# Antibody replacements at the FAM102A-like interface

The target is protein FAM102A-like from Bilateria, possibly a single domain of it: MKKKRFKFQVNFSLEELSSVPFVNGIIFSKVRLLDGGGFSDISTREEVNNHRVKWNTKFCFHCKMSANASTGILDPCMCRVSVRK

The starting binder is an antibody Fv: VH: EVQLQESGPSLVKPSQTLSLTCSVTGDSITNKVVSWIRKFPGNKLEYMGYIWYDDDTDYHPSLKSRISITRDTSKNQYYLQLNSVTTEDTATYYCASNNLRVWGAGTTVTVSS VL: DIVLTQSPATLSVTPGDSVSLSCRASQSIDDMVHWYQQKSHESPRLLIKYAKTLESGIPSRFSGSGSGTDFTLSINSVETEDFGMYFCQQFLQLLYTFGGGTKLEIK

Numbering is sequential along each chain. The site on the target combines strand residues, including basic Arg5, Lys7 and Lys64, acidic Asp41 and the stretch from Thr57 to Cys63, with a loop containing Gly36 to Phe39.

All structures and effects here come from computational prediction, not measurement. Each mutant is compared with the template, the best design so far.

## 1. Heavy-chain Asp58Phe + light-chain Tyr50His

Asp58Phe + Tyr50His is expected to reduce affinity sharply. In the template, light-chain Tyr50 lies against target Lys58, Phe59 and Cys60 and hydrogen-bonds to the Cys60 backbone, while heavy-chain Asp58 only grazes target Lys7. The mutant cannot be placed reliably, so neither replacement can be singled out.

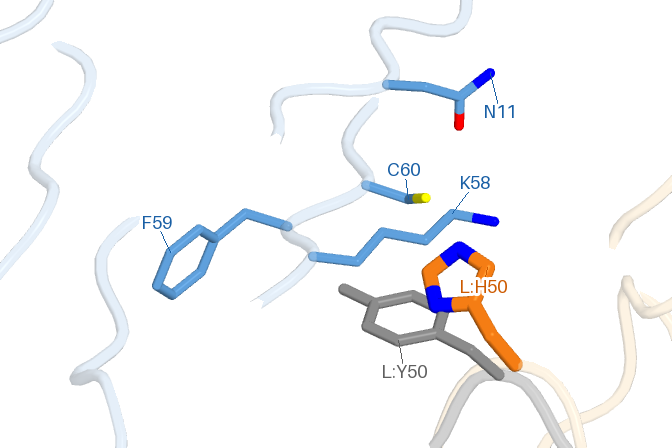
Light-chain Tyr50His overlaid on the template pose, with the old side chain gray, the new one orange, and target Asn11, Lys58, Phe59 and Cys60 blue. In every panel, a dashed line is a polar contact in that particular model; a bond that most other predictions lack is treated as absent in the text.

## 2. Heavy-chain Asn99Glu

Predicted affinity rises with Asn99Glu, which enters the template. In CDR-H3, asparagine hydrogen-bonds to the backbone of target Cys60. Glutamate instead reaches the backbone of target His62 and rests against Phe39 and Phe61. Its extra length probably lets it combine a polar bond with packing against these aromatic residues.

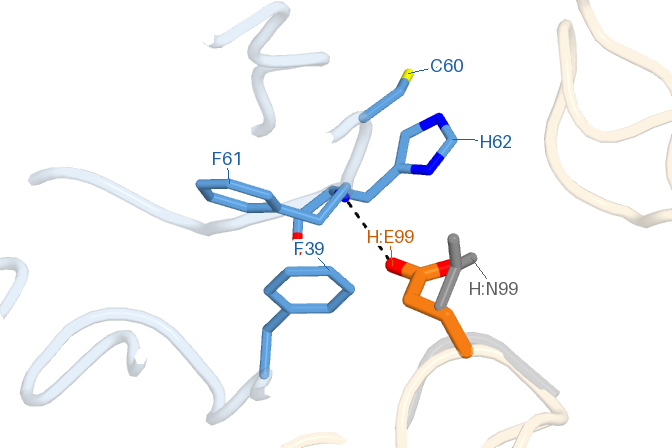
Heavy-chain Asn99Glu with target Phe39, Cys60, Phe61 and His62.

## 3. Light-chain Asp31Asn

Asp31Asn leaves predicted affinity about the same and is not kept. The salt bridge to target Lys58 disappears, and asparagine finds no lasting partner, suggesting that this charge pair contributes little here.

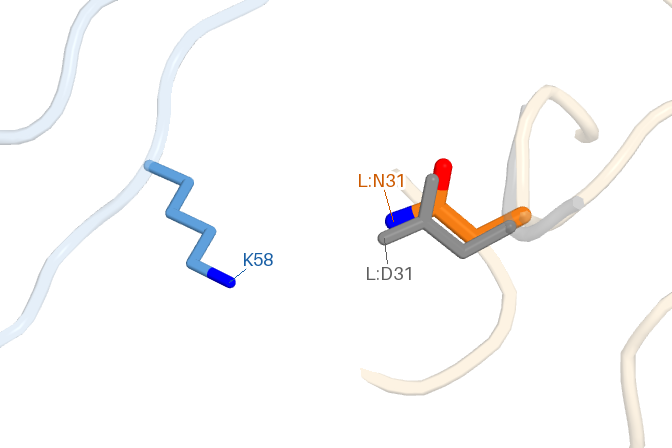
Light-chain Asp31Asn beside target Lys58.

## 4. Light-chain Tyr50Leu + Leu92Phe + Gln93Thr

Tyr50Leu + Leu92Phe + Gln93Thr is predicted to boost binding, and all three carry forward. Light-chain Leu50 still covers target Lys58, Phe59 and Cys60, without tyrosine's hydrogen bond. Light-chain Phe92 retains a bond from its backbone to target Gln9, and neighbouring Thr93 brushes target His62, where glutamine has no stable contact. Heavy-chain Asp58 also gains a salt bridge to target Lys7. This mutant alone cannot apportion the credit.

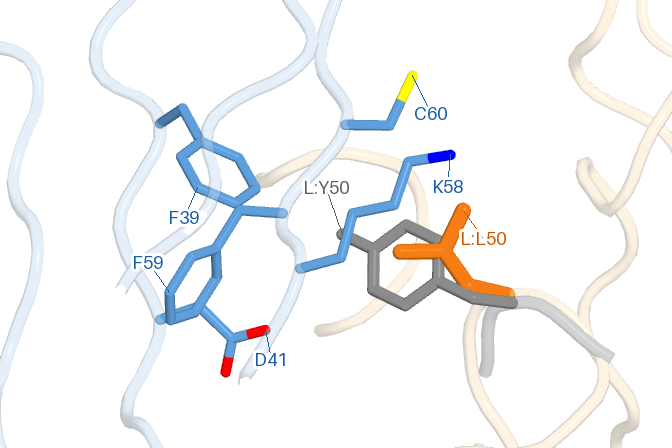
Light-chain Tyr50Leu with target Phe39, Asp41 and Lys58 to Cys60.

## 5. Light-chain Leu50Tyr

Predicted affinity falls steeply with the reversion Leu50Tyr, so leucine stays. Tyrosine keeps the same packing partners and adds hydrogen bonds to target Asn11 and the Phe59 and Cys60 backbones. However, heavy-chain Asn31 and Arg101 lose their bonds to the backbones of target Leu34 and Ser40. In this template, accommodating the larger ring may disturb the heavy chain's fit.

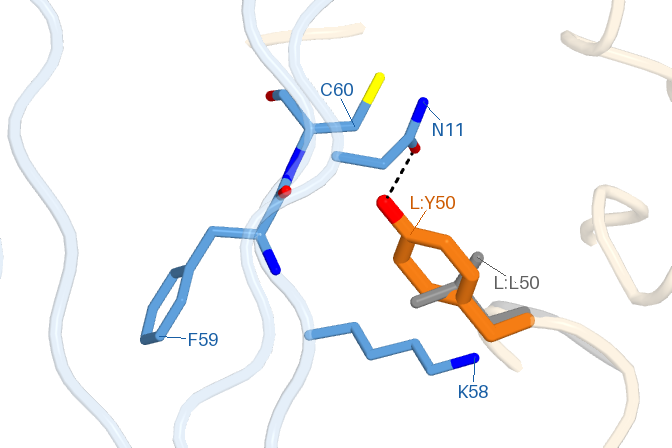
Light-chain Leu50Tyr near target Asn11 and Lys58 to Cys60, with the template overlaid on the new pose.

## 6. Heavy-chain Asn98Ala + light-chain Phe92Tyr

Asn98Ala + Phe92Tyr is predicted to diminish binding greatly and is dropped. In the template, heavy-chain Asn98 hydrogen-bonds to the backbone of target Ser40, and the light-chain Phe92 backbone bonds to target Gln9. Alanine's side chain cannot hydrogen-bond, a plausible cause, but the paired replacements and the lack of a dependable pose leave this unsettled.

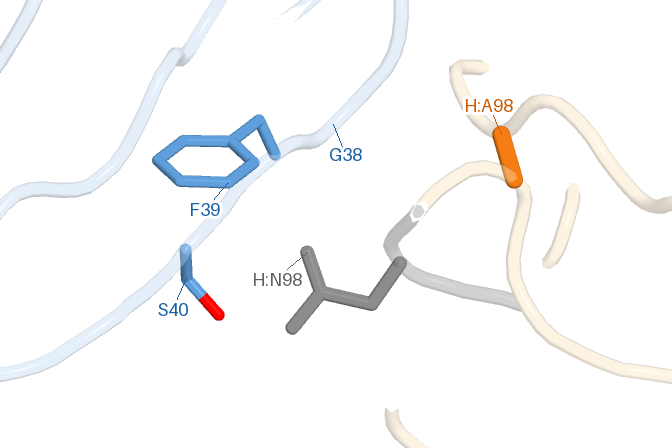
Heavy-chain Asn98Ala overlaid on the template pose near target Gly38, Phe39 and Ser40.

## 7. Light-chain Asp31Asn + Met32Phe + Leu50Tyr

With Asp31Asn + Met32Phe + Leu50Tyr, predicted affinity falls far below that of the template, which stands. Light-chain Asn31 gives up the salt bridge to target Lys58. Light-chain position 32 trades target Gln9 for Asn11 while staying on Cys60, which light-chain Tyr50 no longer contacts. The same two heavy-chain hydrogen bonds vanish as in mutant 5, so tyrosine may again be responsible.

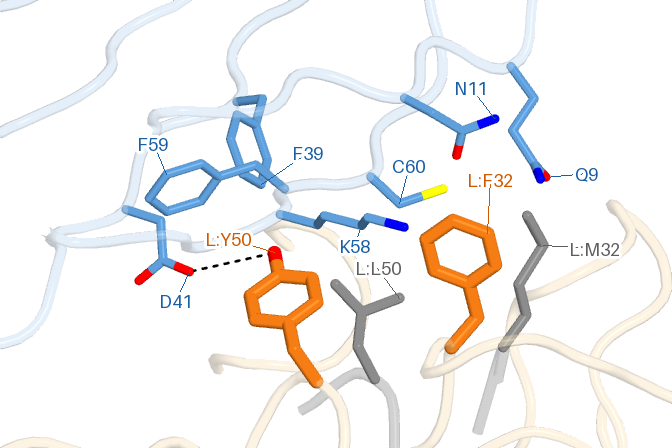
Light-chain Leu50Tyr + Met32Phe with target Gln9, Asn11, Phe39, Asp41 and Lys58 to Cys60.

## 8. Heavy-chain Asp54Glu + light-chain Tyr96Thr

Asp54Glu + Tyr96Thr is expected to reduce affinity and is not adopted. Heavy-chain Glu54 preserves the salt bridges to target Arg5 and Lys64 but loses aspartate's close packing against them. Light-chain Thr96 appears too short to reproduce tyrosine's hydrogen bond and packing with target His62. Either loss could matter.

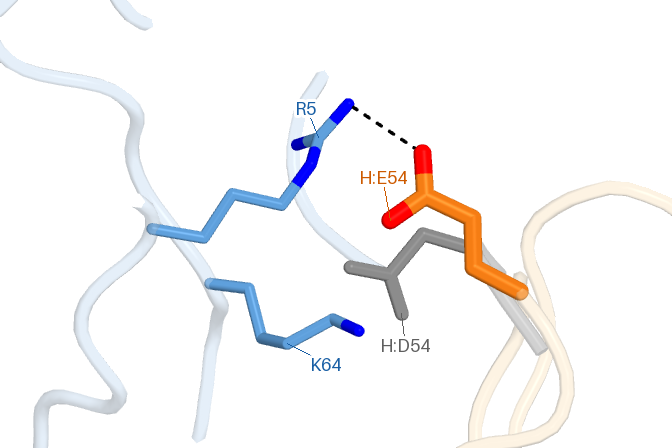
Heavy-chain Asp54Glu with target Arg5 and Lys64.

## 9. Heavy-chain Glu99Val + Arg101Asp + light-chain Phe91Thr

Glu99Val + Arg101Asp + Phe91Thr is predicted to diminish binding severely, leaving the template unchanged. No reliable pose emerges, so explanations are tentative. Valine cannot make glutamate's bond to the target His62 backbone. Aspartate puts a negative charge where arginine pairs with target Asp41, and threonine removes the ring resting on target Cys60.

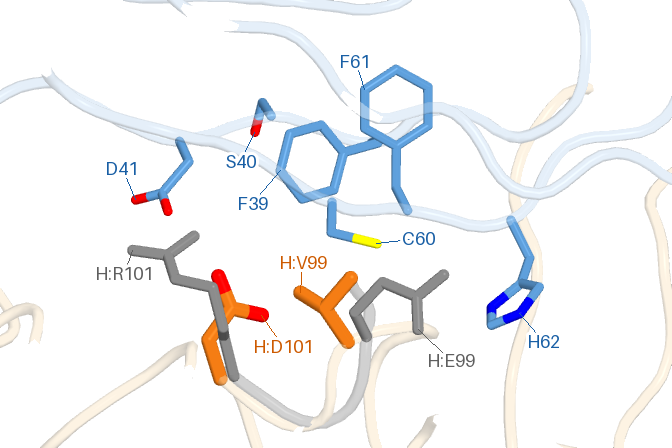
Heavy-chain Glu99Val + Arg101Asp overlaid on the template pose near target Phe39 to Asp41 and Cys60 to His62.

## 10. Heavy-chain Arg101Met + light-chain Met32Ser + Phe91Asn

Arg101Met + Met32Ser + Phe91Asn is expected to enhance affinity, and this mutant becomes the template. Heavy-chain Met101 stays against target Asp41, without arginine's salt bridge or its bond to target Ser40. Light-chain positions 32 and 91 both exchange packing against target Cys60 for hydrogen bonds to target Gln9, the latter through its backbone. The smaller, polar residues may relieve crowding, though no replacement is tested alone.

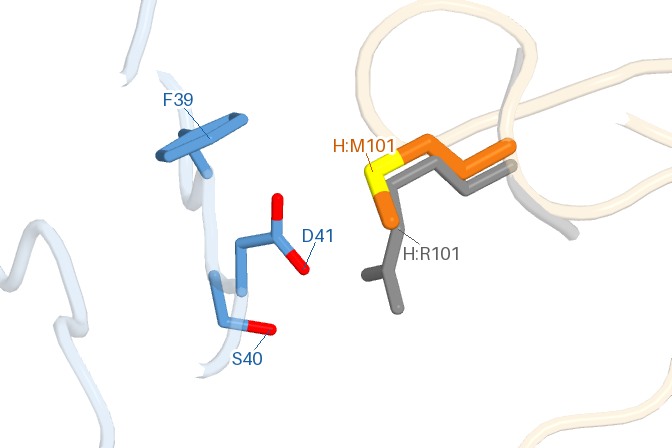
Heavy-chain Arg101Met with target Phe39, Ser40 and Asp41.

## 11. Heavy-chain Asn98Gly

Predicted affinity falls sharply with Asn98Gly, so asparagine remains. The hydrogen bond to the target Ser40 backbone is lost, as is contact between heavy-chain Val33 and target Gly37. Glycine probably removes an anchor and may also loosen CDR-H3.

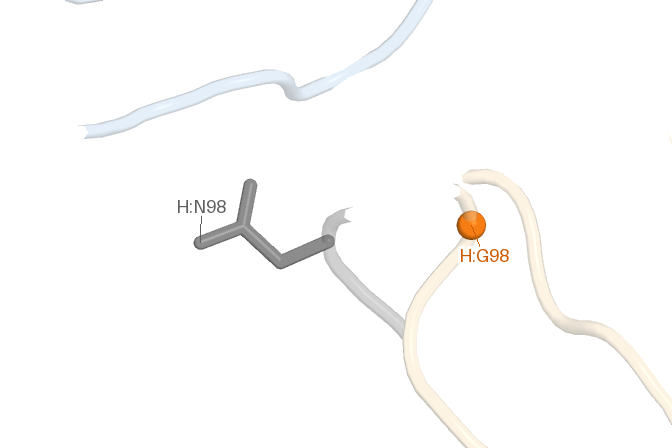
Heavy-chain Asn98Gly, with the template overlaid on the new pose and no target residue near enough to show.

## 12. Heavy-chain Trp52Gln + Met101Lys + light-chain Asn91His

Trp52Gln + Met101Lys + Asn91His is expected to reduce affinity greatly and is discarded. Heavy-chain Trp52 spans target Lys7, His62, Cys63 and Lys64, whereas glutamine engages only His62. Heavy-chain Lys101 leaves target Asp41 and merely skims Thr44. Light-chain His91 lies against target Lys58 instead of bonding to Gln9. The whole binder shifts, possibly because the broad tryptophan ring helps seat it, although any of the three could contribute.

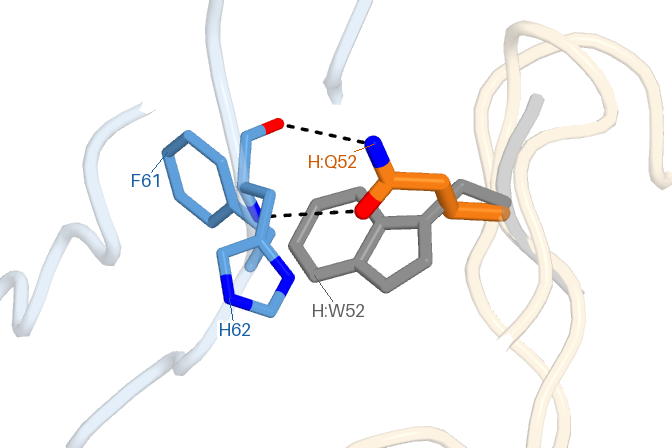
Heavy-chain Trp52Gln near target Phe61 and His62, with the template overlaid on the new pose.

## 13. Light-chain Asp31Asn + Leu50Tyr

Predicted affinity rises with Asp31Asn + Leu50Tyr, and both join the template. Light-chain Asn31 swaps the salt bridge with target Lys58 for a hydrogen bond to its backbone. Light-chain Tyr50 leaves target Lys58, keeps Phe59 and Cys60, and adds packing and a hydrogen bond with Asp41.

Both replacements also occur in the unfavorable mutant 7, but their surroundings now differ. Smaller residues at light-chain 32 and 91 may make room for tyrosine, and removing heavy-chain Arg101 may free target Asp41 to accept it.

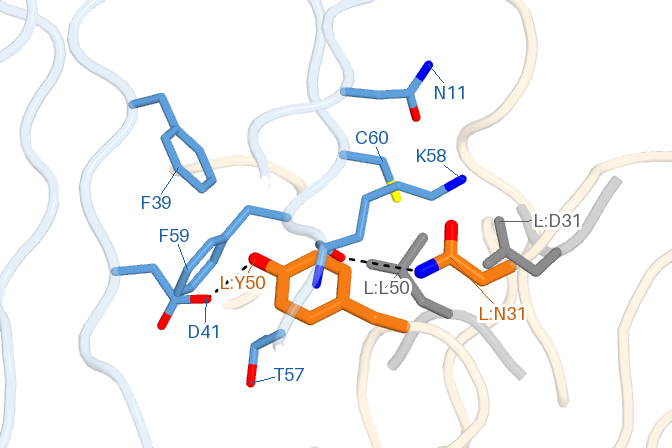
Light-chain Leu50Tyr + Asp31Asn with target Asn11, Phe39, Asp41 and Thr57 to Cys60.

## 14. Heavy-chain Asn98Gly

On the updated template, Asn98Gly is again predicted to diminish binding greatly and is rejected. Asparagine here both touches target Ser40 and bonds to its backbone, while glycine holds no persistent contact. The repeated result supports an anchoring role.

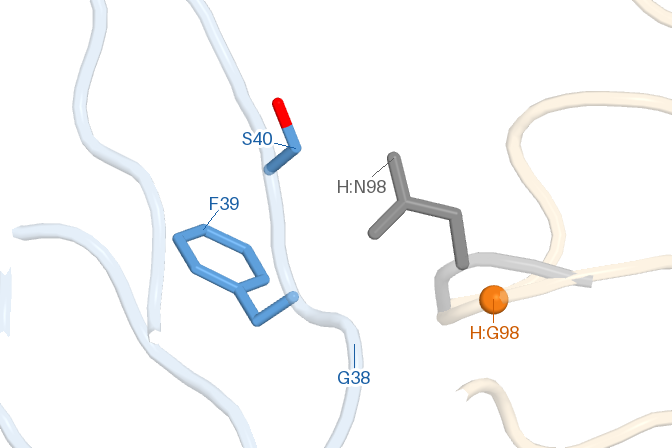
Heavy-chain Asn98Gly with target Gly38, Phe39 and Ser40.

## 15. Light-chain Ser56Gly + Phe92Leu

Ser56Gly + Phe92Leu brings a large fall in predicted affinity, and neither is kept. Light-chain position 56 has no stable target contact before or after. Light-chain Leu92 loses phenylalanine's packing against target Gln9 and bonds to target His62 through its own backbone. Light-chain Asn31 and Tyr50 also lose their hydrogen bonds to target Lys58 and Asp41. Either the missing ring or a more flexible CDR-L2 could be responsible.

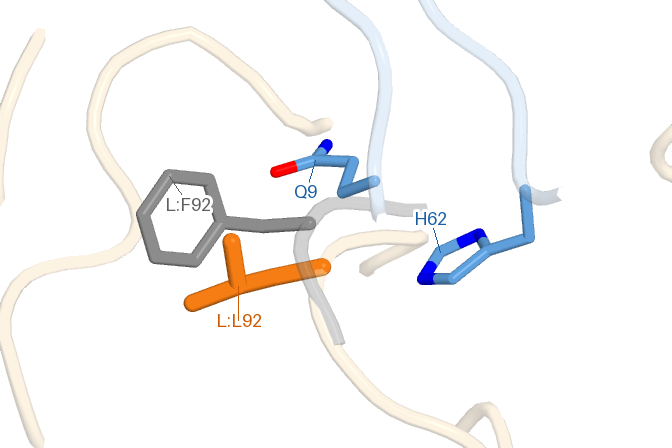
Light-chain Phe92Leu with target Gln9 and His62.

## The resulting design

Mutant 13 is the best overall, with predicted affinity far above the start and a confidently modelled interface. It carries heavy-chain Asn99Glu + Arg101Met and light-chain Asp31Asn + Met32Ser + Phe91Asn + Leu92Phe + Gln93Thr, with light-chain position 50 back at tyrosine.

Its sequence is: VH: EVQLQESGPSLVKPSQTLSLTCSVTGDSITNKVVSWIRKFPGNKLEYMGYIWYDDDTDYHPSLKSRISITRDTSKNQYYLQLNSVTTEDTATYYCASNELMVWGAGTTVTVSS VL: DIVLTQSPATLSVTPGDSVSLSCRASQSIDNSVHWYQQKSHESPRLLIKYAKTLESGIPSRFSGSGSGTDFTLSINSVETEDFGMYFCQQNFTLLYTFGGGTKLEIK

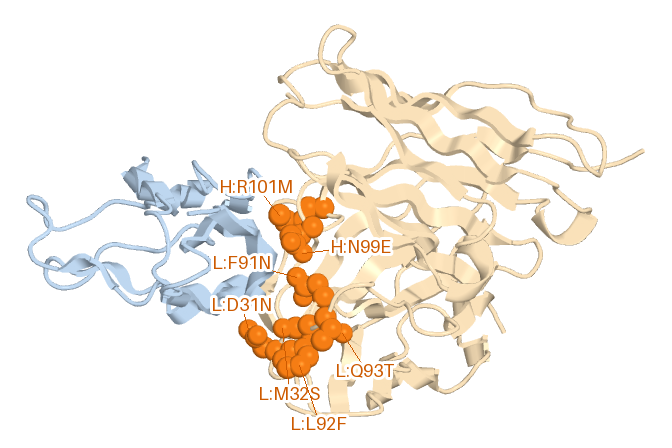
The final complex, with the target pale blue, the binder pale orange and side chains that differ from the start as orange spheres.

## What this target wants from a binder

The predictions favor polar CDR-H3 side chains that reach the target's backbone. Heavy-chain Asn98 bonds to target Ser40, and heavy-chain Glu99 bonds to target His62 while lying against Phe39 and Phe61. Single replacements support both choices.

Evidence elsewhere comes mostly from contacts and combined replacements. The favored design meets target Arg5, Lys7 and Lys64 with acidic heavy-chain Asp54 and Asp56, flanked by aromatic Tyr50, Trp52 and Tyr53 of the same chain. Light-chain Phe92 and Tyr96 supply aromatic side chains at target Gln9 and His62. Target Asp41 is met by heavy-chain Met101 and light-chain Lys49, which provides a salt bridge.

At light-chain 50, the preference depends on context. Leucine is favored alongside light-chain Met32 and Phe91 and heavy-chain Arg101. Once these become serine, asparagine and methionine, tyrosine paired with light-chain Asn31 does better.

The predictions argue most clearly against stripping the side chain from heavy-chain 98. More tentatively, they disfavor an acid at heavy-chain 101 and the loss of rings at heavy-chain 52 or light-chain 92 and 96.